The starting design is an antibody Fv that settles into no reliable position on its target, the FAD assembly factor SdhE of Xanthomonas campestris pv. campestris. All structures and binding outcomes described here are computed, and none is measured. Residues are numbered sequentially along each chain, not by an antibody convention.

Target sequence: MEKEMDEDTLLKKLRWRCRRGMRELDQLFGRYLDRRWAQAPAAERAVFLQLLDCEDDKLWRWFMGYEACPDADNAALIADIRAMPA

Starting design: VH: EVQLVQSGAEVKKPGESLKISCKGSGYTFTSYMIGWVRQMPGKGLEWMGMIYIGHSSAYYSEKFKVQVTISADKSISTAYLQWSSLKASDTAMYYCARSPIDKPTILDYWGQGTLVTVSS VL: DIVMTQTPLSLSVTPGQPASISCRSSQSLLPRGLWTSLHWYLQKPGQSPQLLIYEVSNRASGVPDRFSGSGSGTDFTLKISRVEAEDVGVYYCMQASHPPMTFGQGTKVEIK

Structure prediction before any mutation:
Amino acid sequence: MEKEMDEDTLLKKLRWRCRRGMRELDQLFGRYLDRRWAQAPAAERAVFLQLLDCEDDKLWRWFMGYEACPDADNAALIADIRAMPA
Amino acid sequence: EVQLVQSGAEVKKPGESLKISCKGSGYTFTSYMIGWVRQMPGKGLEWMGMIYIGHSSAYYSEKFKVQVTISADKSISTAYLQWSSLKASDTAMYYCARSPIDKPTILDYWGQGTLVTVSS
Amino acid sequence: DIVMTQTPLSLSVTPGQPASISCRSSQSLLPRGLWTSLHWYLQKPGQSPQLLIYEVSNRASGVPDRFSGSGSGTDFTLKISRVEAEDVGVYYCMQASHPPMTFGQGTKVEIK
């Protein structure tokens, strides 16, 4: 029997994973979950989950613009999240 | 009391290597970043780069990226700024400053500075 | 790189009088979240810089309330309501919204 995770349980898990302890990252990830996650296609959601598996110092450098992310899909999503209005 | 104590003044010749230090005390060293700021004689402040102490992960202003190395030794609460080959134009005051991990753009405490003089 | 332009570059003030320093960025410092990463530092003569104001308008610990910051977008201001002898030094604004972090050229404040 395959375990099925409902959307509410998934969102709670994602909220937990989005709390990195770096204020700017926490804000940006929270913004994505609040505004985009529900409408995001499965492929985009998969990229977001990959980003959440990255180390905080790499995410910081990519999202703040100190370093370009080498993965094209990650880089595109990072750019989209960074462009979201406050 | 939070303190950042930097190594003493240095007088060097072009082409020599140099490693200056910044020792933190009075706080949990691994819970902060350390940044380096240059002030050339009679000039303003320039941000050089920072190190995420917890992961020993450094990042740089593009201007300084190939000129210096930023590192840390967590066991002795010390960050370093290092040149492999100094130039006369590296003559400056160098400050370290710390940033809280949760607000990394804020340089809340500064070291006393290390004067580096490079002359032929 | 974002250029931060401070005006004036030098300011001579009678003790007890107000002072105002302008800092303008070459691009908008749009907030990341609820914060604009625009900070002010004071370097007193012979000393290292010290944090004065962070995120436009928040005073750092121990900073007297005669110091205030304001602004948004590209235009920011530091005000000292009554300048005291201990306020002399060079004031720098710094932005961290767009890498690399960049400082203004500084405003030297002196007592007349």

What happens when heavy-chain P104L in CDR-H3 is paired with light-chain S37K in CDR-L1? The mutant ranks just as poorly as the start, which remains the baseline. Leucine lifts a proline's backbone constraint and lysine adds a positive charge, but neither design docks clearly enough for its contacts to be read.

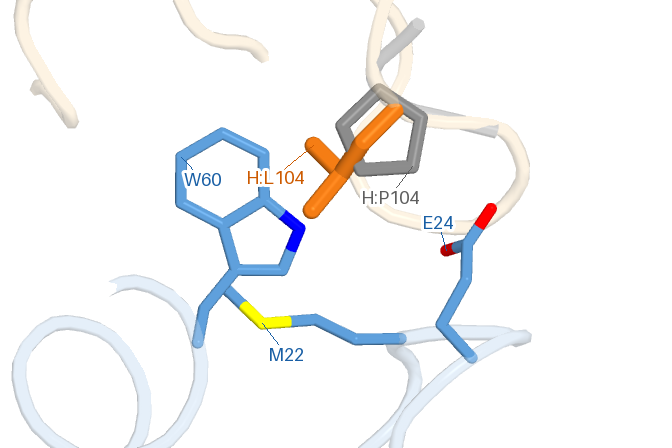
Heavy-chain P104L with target Met22, Glu24 and Trp60, showing the old side chain in gray, the new one in orange and the target in blue. Dashes in these pictures mark polar contacts in a single prediction; some don't hold up in repeat predictions, and the text doesn't count them.

How does light-chain R32F, which swaps a charge for an aromatic ring in CDR-L1, affect the design? It gives a far better predicted binder and becomes the baseline. The antibody now takes a definite position, with light-chain Phe32 against target Met64. A nonpolar ring suits methionine's greasy side chain, so this contact plausibly anchors the loop.

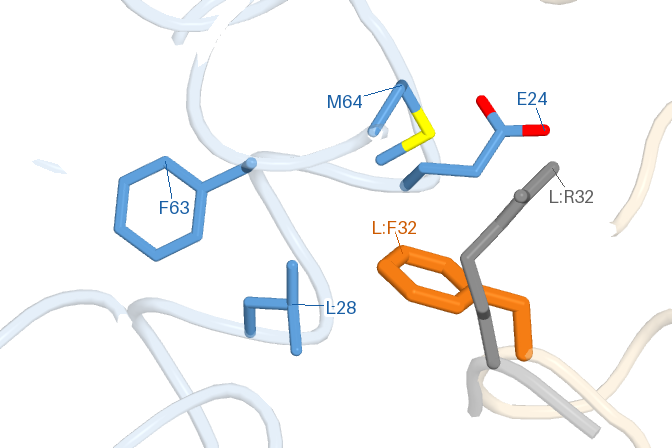
Light-chain R32F with target Glu24, Leu28, Phe63 and Met64.

What does heavy-chain S57A do in CDR-H2? The ranking hardly moves, and the baseline keeps its serine. That residue hydrogen-bonds to target Asp57 and Arg61, whereas alanine only rests against the aspartate. The bonds apparently add little here, perhaps because water can serve the same charged groups.

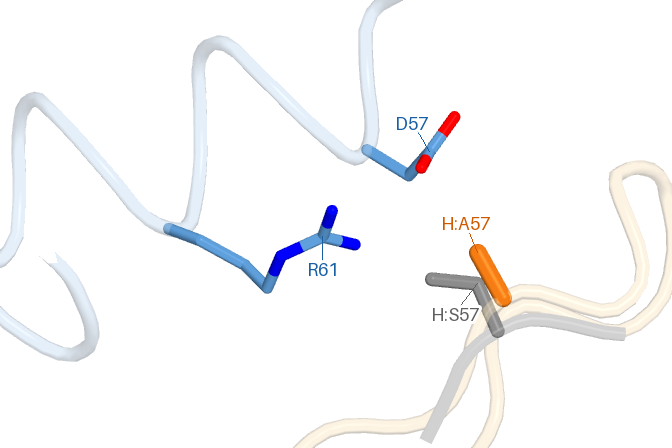
Heavy-chain S57A beside target Asp57 and Arg61.

Suppose CDR-H3 takes a positive charge through heavy-chain I101R: what follows? The predicted effect is roughly neutral, and the mutation is not kept. Isoleucine only grazes target Gly21 and Met22, while arginine lies against target Met22, hydrogen-bonds to the Arg20 backbone and forms a salt bridge with Asp56. Other contacts disappear, however, including a backbone hydrogen bond between heavy-chain Asp102 and target Arg23, so gains and losses may cancel.

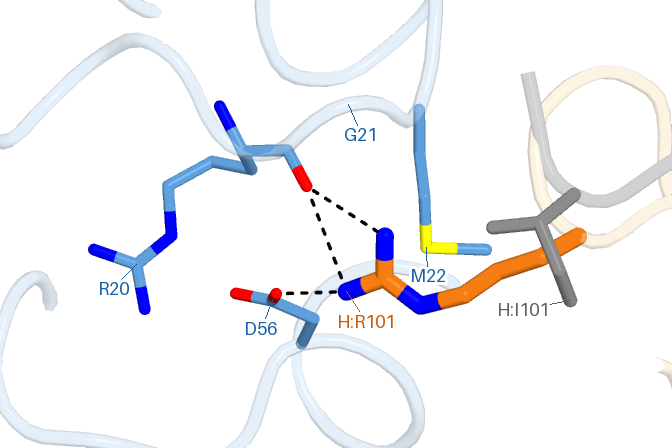
Heavy-chain I101R with target Arg20, Gly21, Met22 and Asp56.

How does a small polar amide compare with the ring, in light-chain F32N? It ranks worse, so phenylalanine stays. The asparagine residue makes hydrogen bonds to target Arg31 and to the backbone of Arg82, Ala83 and Ala86, but it gives up the packing on target Met64. Heavy-chain Thr105 also leaves target Trp60. The new polar contacts seem unable to repay the lost nonpolar ones.

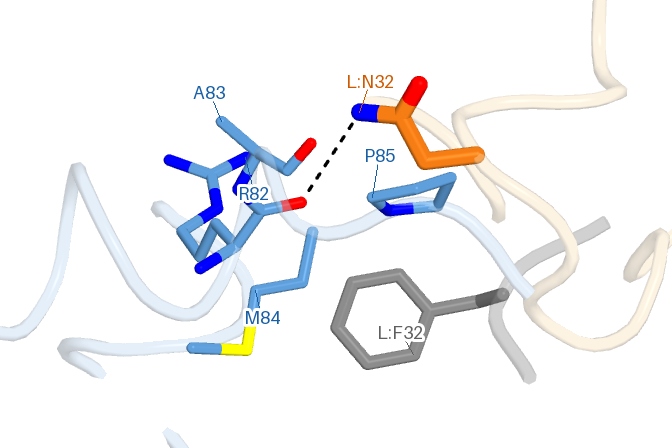
Light-chain F32N near target Arg82, Ala83, Met84 and Pro85, with the old binder overlaid on the new pose.

What comes of combining heavy-chain H55D with light-chain L34I and S37Y? The set is predicted to stabilize the complex, and all three enter the baseline. Heavy-chain His55 lies against target Glu55 and Asp57; the aspartate instead forms salt bridges with target Lys58 and Arg61, though it sits near the like charges of Asp57 and Glu67. Light-chain Ile34 keeps leucine's contact with target Gln27 and adds Arg31. Light-chain Tyr37, replacing a serine with no steady partner, hydrogen-bonds to target Glu24 and packs against both Glu24 and Met64. The antibody also shifts on the target, and this comparison cannot divide the credit.

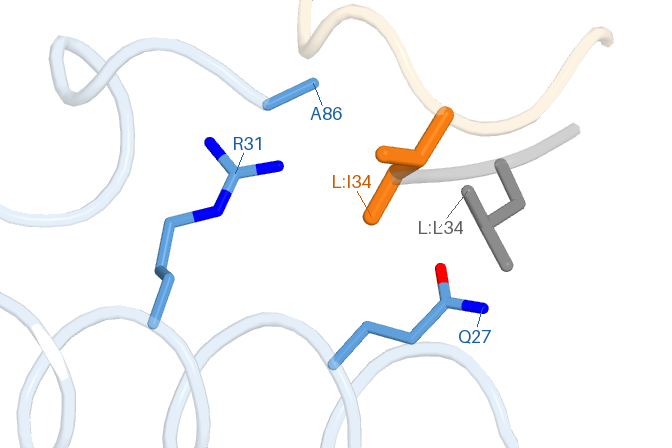
Light-chain L34I with target Gln27, Arg31 and Ala86.

And if that isoleucine becomes aromatic, through light-chain I34Y? The mutant is a far poorer predicted binder and is set aside. Isoleucine fits against target Gln27 and Arg31, but with tyrosine the antibody has no dependable placement. The larger ring may not fit there, although no contacts are available to confirm this.

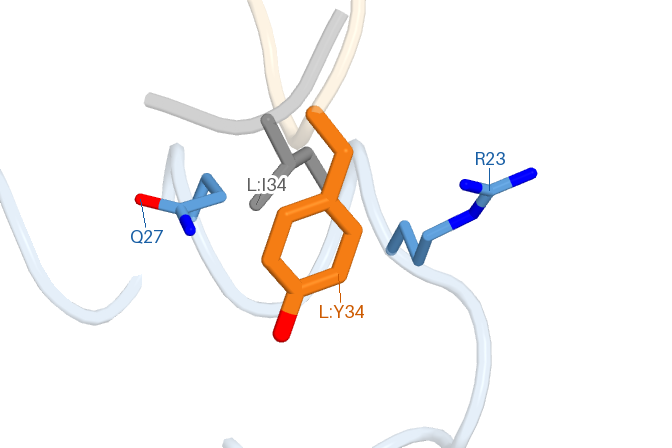
Light-chain I34Y near target Arg23 and Gln27, with the old binder overlaid on the new pose.

Where do light-chain W35F and P99G together leave the design? It ranks far worse, and neither is kept. Light-chain Trp35 covers target Arg23 and Glu24, while phenylalanine reaches only Arg23. In CDR-L3, Pro99 lies across target Met64, Gly65 and Tyr66, while glycine offers just a backbone hydrogen bond to Met64. Heavy-chain Asp55 loses its salt bridges too. Reduced packing and a looser loop could explain the drop, but the two mutations are not separated.

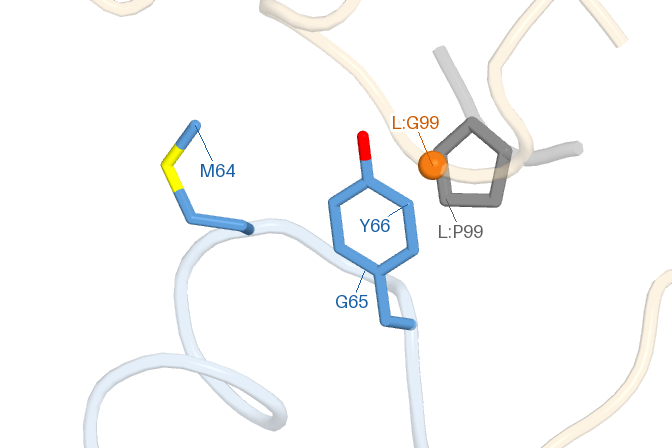
Light-chain P99G beside target Met64, Gly65 and Tyr66.

What is the effect of restoring the starting serine with light-chain Y37S? The predicted effect is strongly negative, so tyrosine remains. Without its hydrogen bond to target Glu24 and its packing on Glu24 and Met64, the antibody no longer docks convincingly. This isolates light-chain Tyr37 as important in the present baseline. An earlier baseline docks with serine here, so the dependence probably reflects the accompanying mutations and shifted pose.

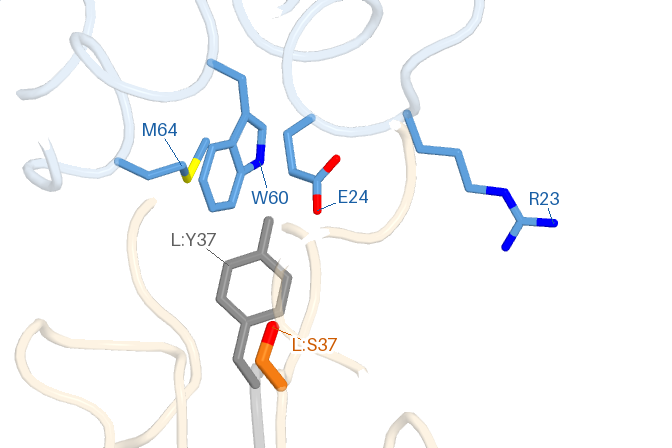
Light-chain Y37S with target Arg23, Glu24, Trp60 and Met64.

How does the longer amide of glutamine fare, in light-chain F32Q? It is predicted to destabilize the complex greatly and is dropped. In this baseline, light-chain Phe32 packs against target Met64 and Arg82 while its backbone hydrogen-bonds to Arg31. With glutamine, the antibody's position becomes uncertain. Alongside the asparagine result, this suggests a preference for a large nonpolar surface.

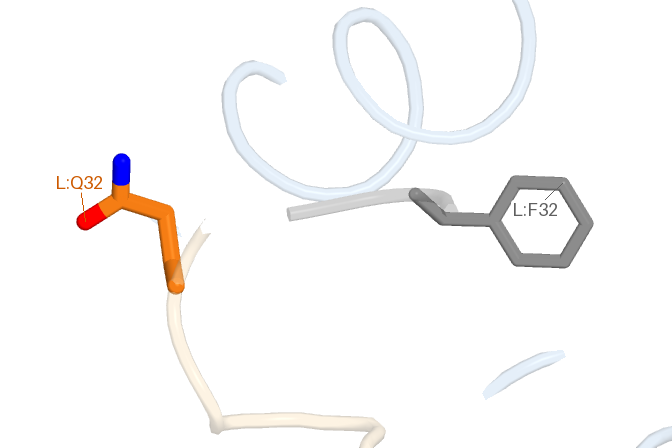
Light-chain F32Q, with the old binder overlaid on the new pose and no target residue near enough to draw.

What about heavy-chain T105S together with light-chain G33L and Y37T? This mutant ranks far worse, leaving the baseline unchanged. Beforehand, heavy-chain Thr105 rests on target Trp60, light-chain Gly33 brushes target Ala86, and light-chain Tyr37 engages target Glu24 and Met64. Afterward, no clear interface remains. Losing the tyrosine is a reasonable suspect given Y37S, but the other mutations may contribute.

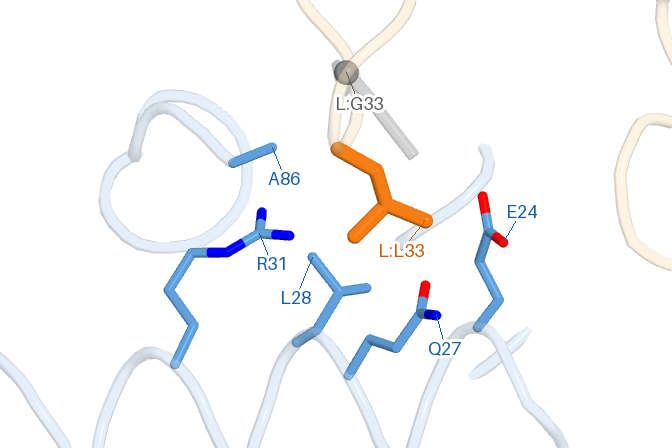
Light-chain G33L with target Glu24, Gln27, Leu28, Arg31 and Ala86.

What happens when light-chain W35G removes a whole side chain? Predicted binding stays about the same, and the baseline retains tryptophan. Packing against target Arg23 and Glu24 dwindles to a faint touch on Arg23. The contacts do not explain why so large a deletion costs so little, which shows that touching the target need not make a residue essential.

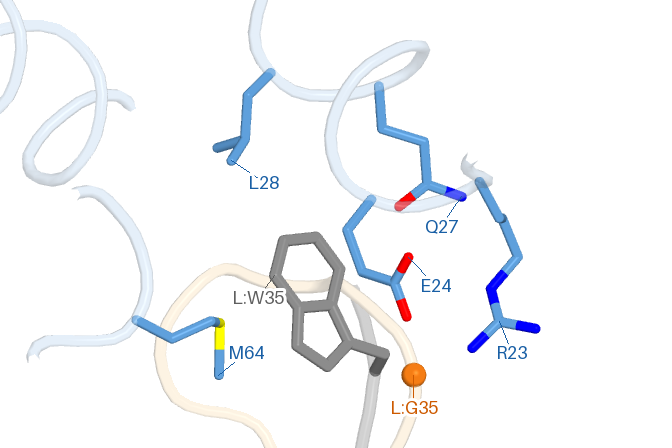
Light-chain W35G with target Arg23, Glu24, Gln27, Leu28 and Met64.

How do three larger side chains, from heavy-chain S57E and T105Y and light-chain G33L, change things? The mutant ranks about level with the baseline and is not adopted. Heavy-chain Glu57, like the serine, only skims the target. Heavy-chain Tyr105 keeps threonine's contact with target Trp60 and adds hydrogen bonds to Arg23 and Glu24. Light-chain Leu33 packs against target Glu24 and Leu28, beyond glycine's reach. These gains may be offset as heavy-chain Pro104 leaves target Met22 and light-chain Ala96 and Met101 leave target Tyr66.

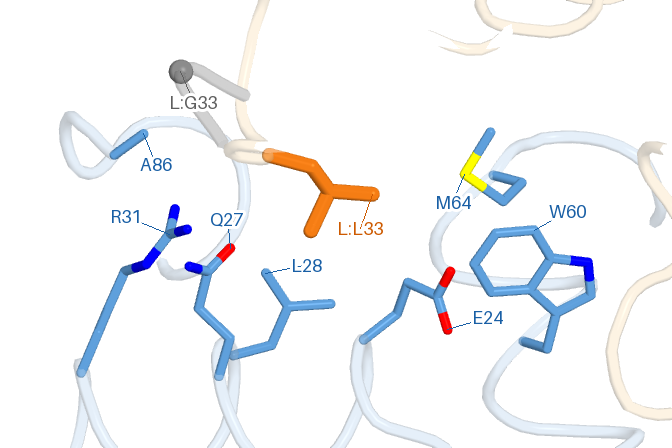
Light-chain G33L near target Glu24, Gln27, Leu28 and Arg31, with the old binder overlaid on the new pose.

What results from light-chain F32D plus P99F, removing a ring from one loop and adding one to another? The result is a far poorer predicted binder, and both are discarded. Light-chain Phe32 and Pro99 each contact target Met64 in the baseline, whereas the mutant finds no settled position. A charge beside methionine and extra bulk in place of proline could each be responsible.

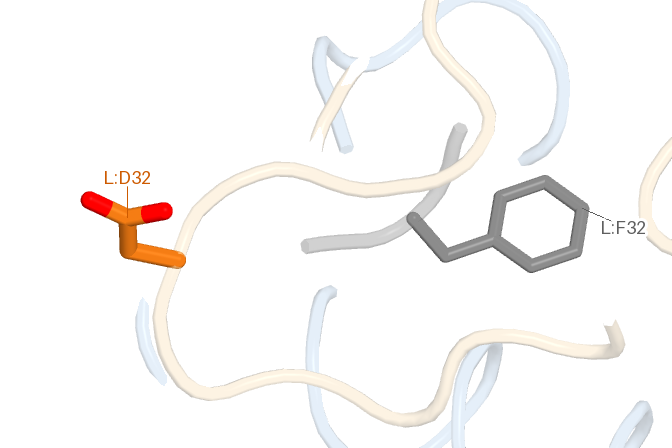
Light-chain F32D, with the old binder overlaid on the new pose and no target residue within drawing range.

What if only the proline changes, through light-chain P99D? The predicted effect is again strongly negative, and proline stays. Its fit along target Met64, Gly65 and Tyr66 gives way to an ill-defined complex. Since the glycine and phenylalanine mutants also fare badly, albeit with other mutations present, proline's compact, rigid ring may be what suits this surface.

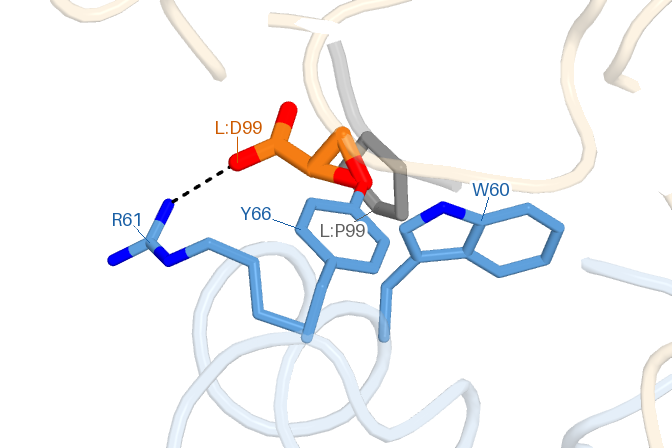
Light-chain P99D near target Trp60, Arg61 and Tyr66, with the old binder overlaid on the new pose.

How does the design respond to heavy-chain I101S with light-chain P31K? It ranks far better, and both join the baseline. Heavy-chain position 101 stays peripheral, with isoleucine grazing target Met22 and Asp57 and serine only Met22. Light-chain Pro31 has no lasting contact, but lysine packs against target Met64, presumably through its hydrocarbon stem. Meanwhile, light-chain Ala96 and Met101 lose their contacts with target Tyr66. These modest changes do not fully explain so large a gain, and neither mutation can be credited alone.

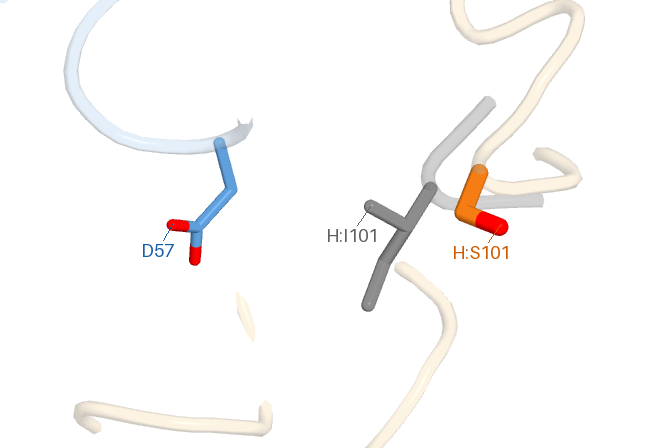
Heavy-chain I101S near target Asp57.

What does heavy-chain M33Y do in CDR-H1? It makes a slightly better predicted binder and is carried forward. Methionine has no consistent target partner, whereas tyrosine packs against target Trp60 and hydrogen-bonds to Arg61. A ring tipped with a hydroxyl seems well matched to these neighboring aromatic and charged residues. Heavy-chain Ser57 also regains a hydrogen bond to target Arg61.

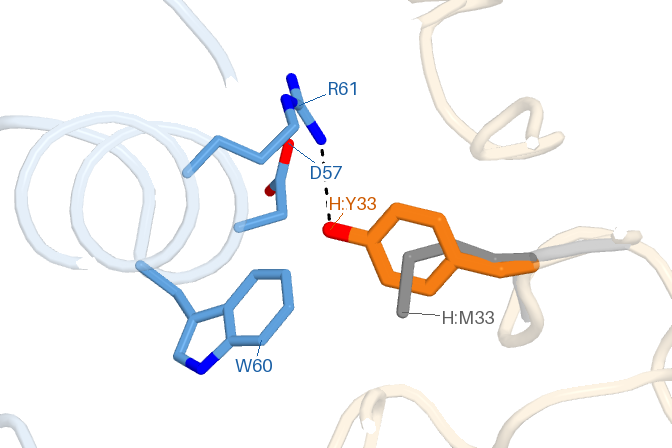
Heavy-chain M33Y with target Asp57, Trp60 and Arg61.

How does an acid perform at the same position, in heavy-chain Y33E? It is predicted to destabilize the complex, so tyrosine is retained. Although glutamate could in principle pair with target Arg61, it scarcely reaches it, and both the hydrogen bond and the packing on Trp60 are lost. Heavy-chain Asp55 also loses its salt bridge to that arginine. An opposite charge appears to be of little use without suitable geometry.

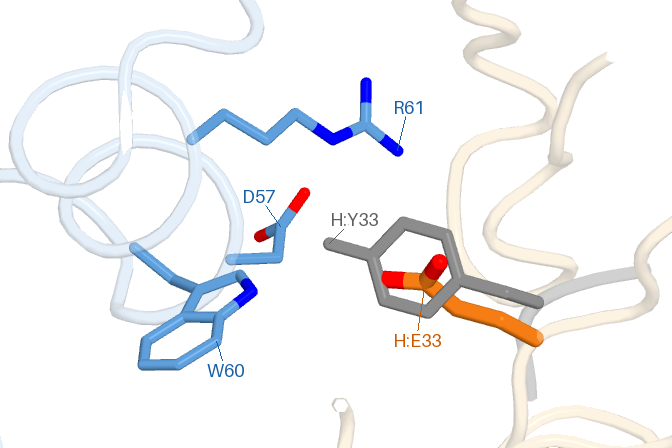
Heavy-chain Y33E beside target Asp57, Trp60 and Arg61.

What does a polar replacement for tryptophan, light-chain W35N, bring? The mutant ranks worse and is not kept. Light-chain Trp35 now spans target Arg23, Glu24 and Gln27, while asparagine touches and hydrogen-bonds to Arg23 alone. Heavy-chain Tyr33 also comes off target Trp60. Because glycine is tolerated in an earlier baseline, lost bulk is an incomplete explanation; the changed background or the rearrangement elsewhere may matter.

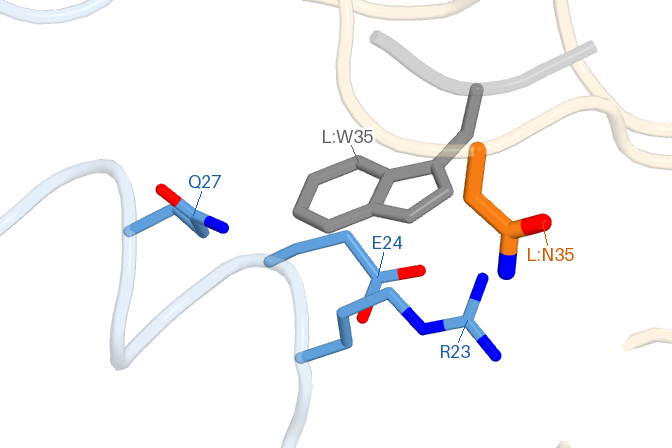
Light-chain W35N with target Arg23, Glu24 and Gln27.

The best design overall carries heavy-chain M33Y, H55D and I101S with light-chain P31K, R32F, L34I and S37Y. It ranks far better than the start and has a confidently predicted interface.

Final design: VH: EVQLVQSGAEVKKPGESLKISCKGSGYTFTSYYIGWVRQMPGKGLEWMGMIYIGDSSAYYSEKFKVQVTISADKSISTAYLQWSSLKASDTAMYYCARSPSDKPTILDYWGQGTLVTVSS VL: DIVMTQTPLSLSVTPGQPASISCRSSQSLLKFGIWTYLHWYLQKPGQSPQLLIYEVSNRASGVPDRFSGSGSGTDFTLKISRVEAEDVGVYYCMQASHPPMTFGQGTKVEIK

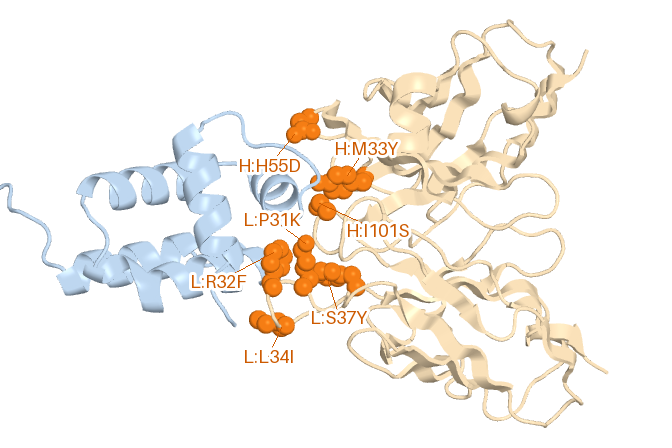
The whole final complex, with the target pale blue, the binder pale orange and side chains that differ from the start as orange spheres.

What, then, does SdhE want from a binder? Above all, the predictions favor light-chain packing around target Met64 and the nearby helix bearing Glu24. This means a nonpolar ring at light-chain position 32, a tyrosine at 37 that both packs and hydrogen-bonds, a compact proline at 99, and an aliphatic residue at 34. Light-chain Lys31 joins this patch, though its benefit is seen only together with heavy-chain Ser101.

Around target Trp60 and Arg61, the predictions modestly favor heavy-chain Tyr33. Heavy-chain Asp55 supplies salt bridges to target Lys58 and Arg61, although it is never tested alone. The predictions argue against polar or charged residues at light-chain 32, tyrosine at 34, asparagine at 35, small residues at 37 and replacement of proline at 99, as well as glutamate at heavy-chain 33. Extra hydrogen bonds and salt bridges bring no dependable predicted gain when they come at the expense of existing packing.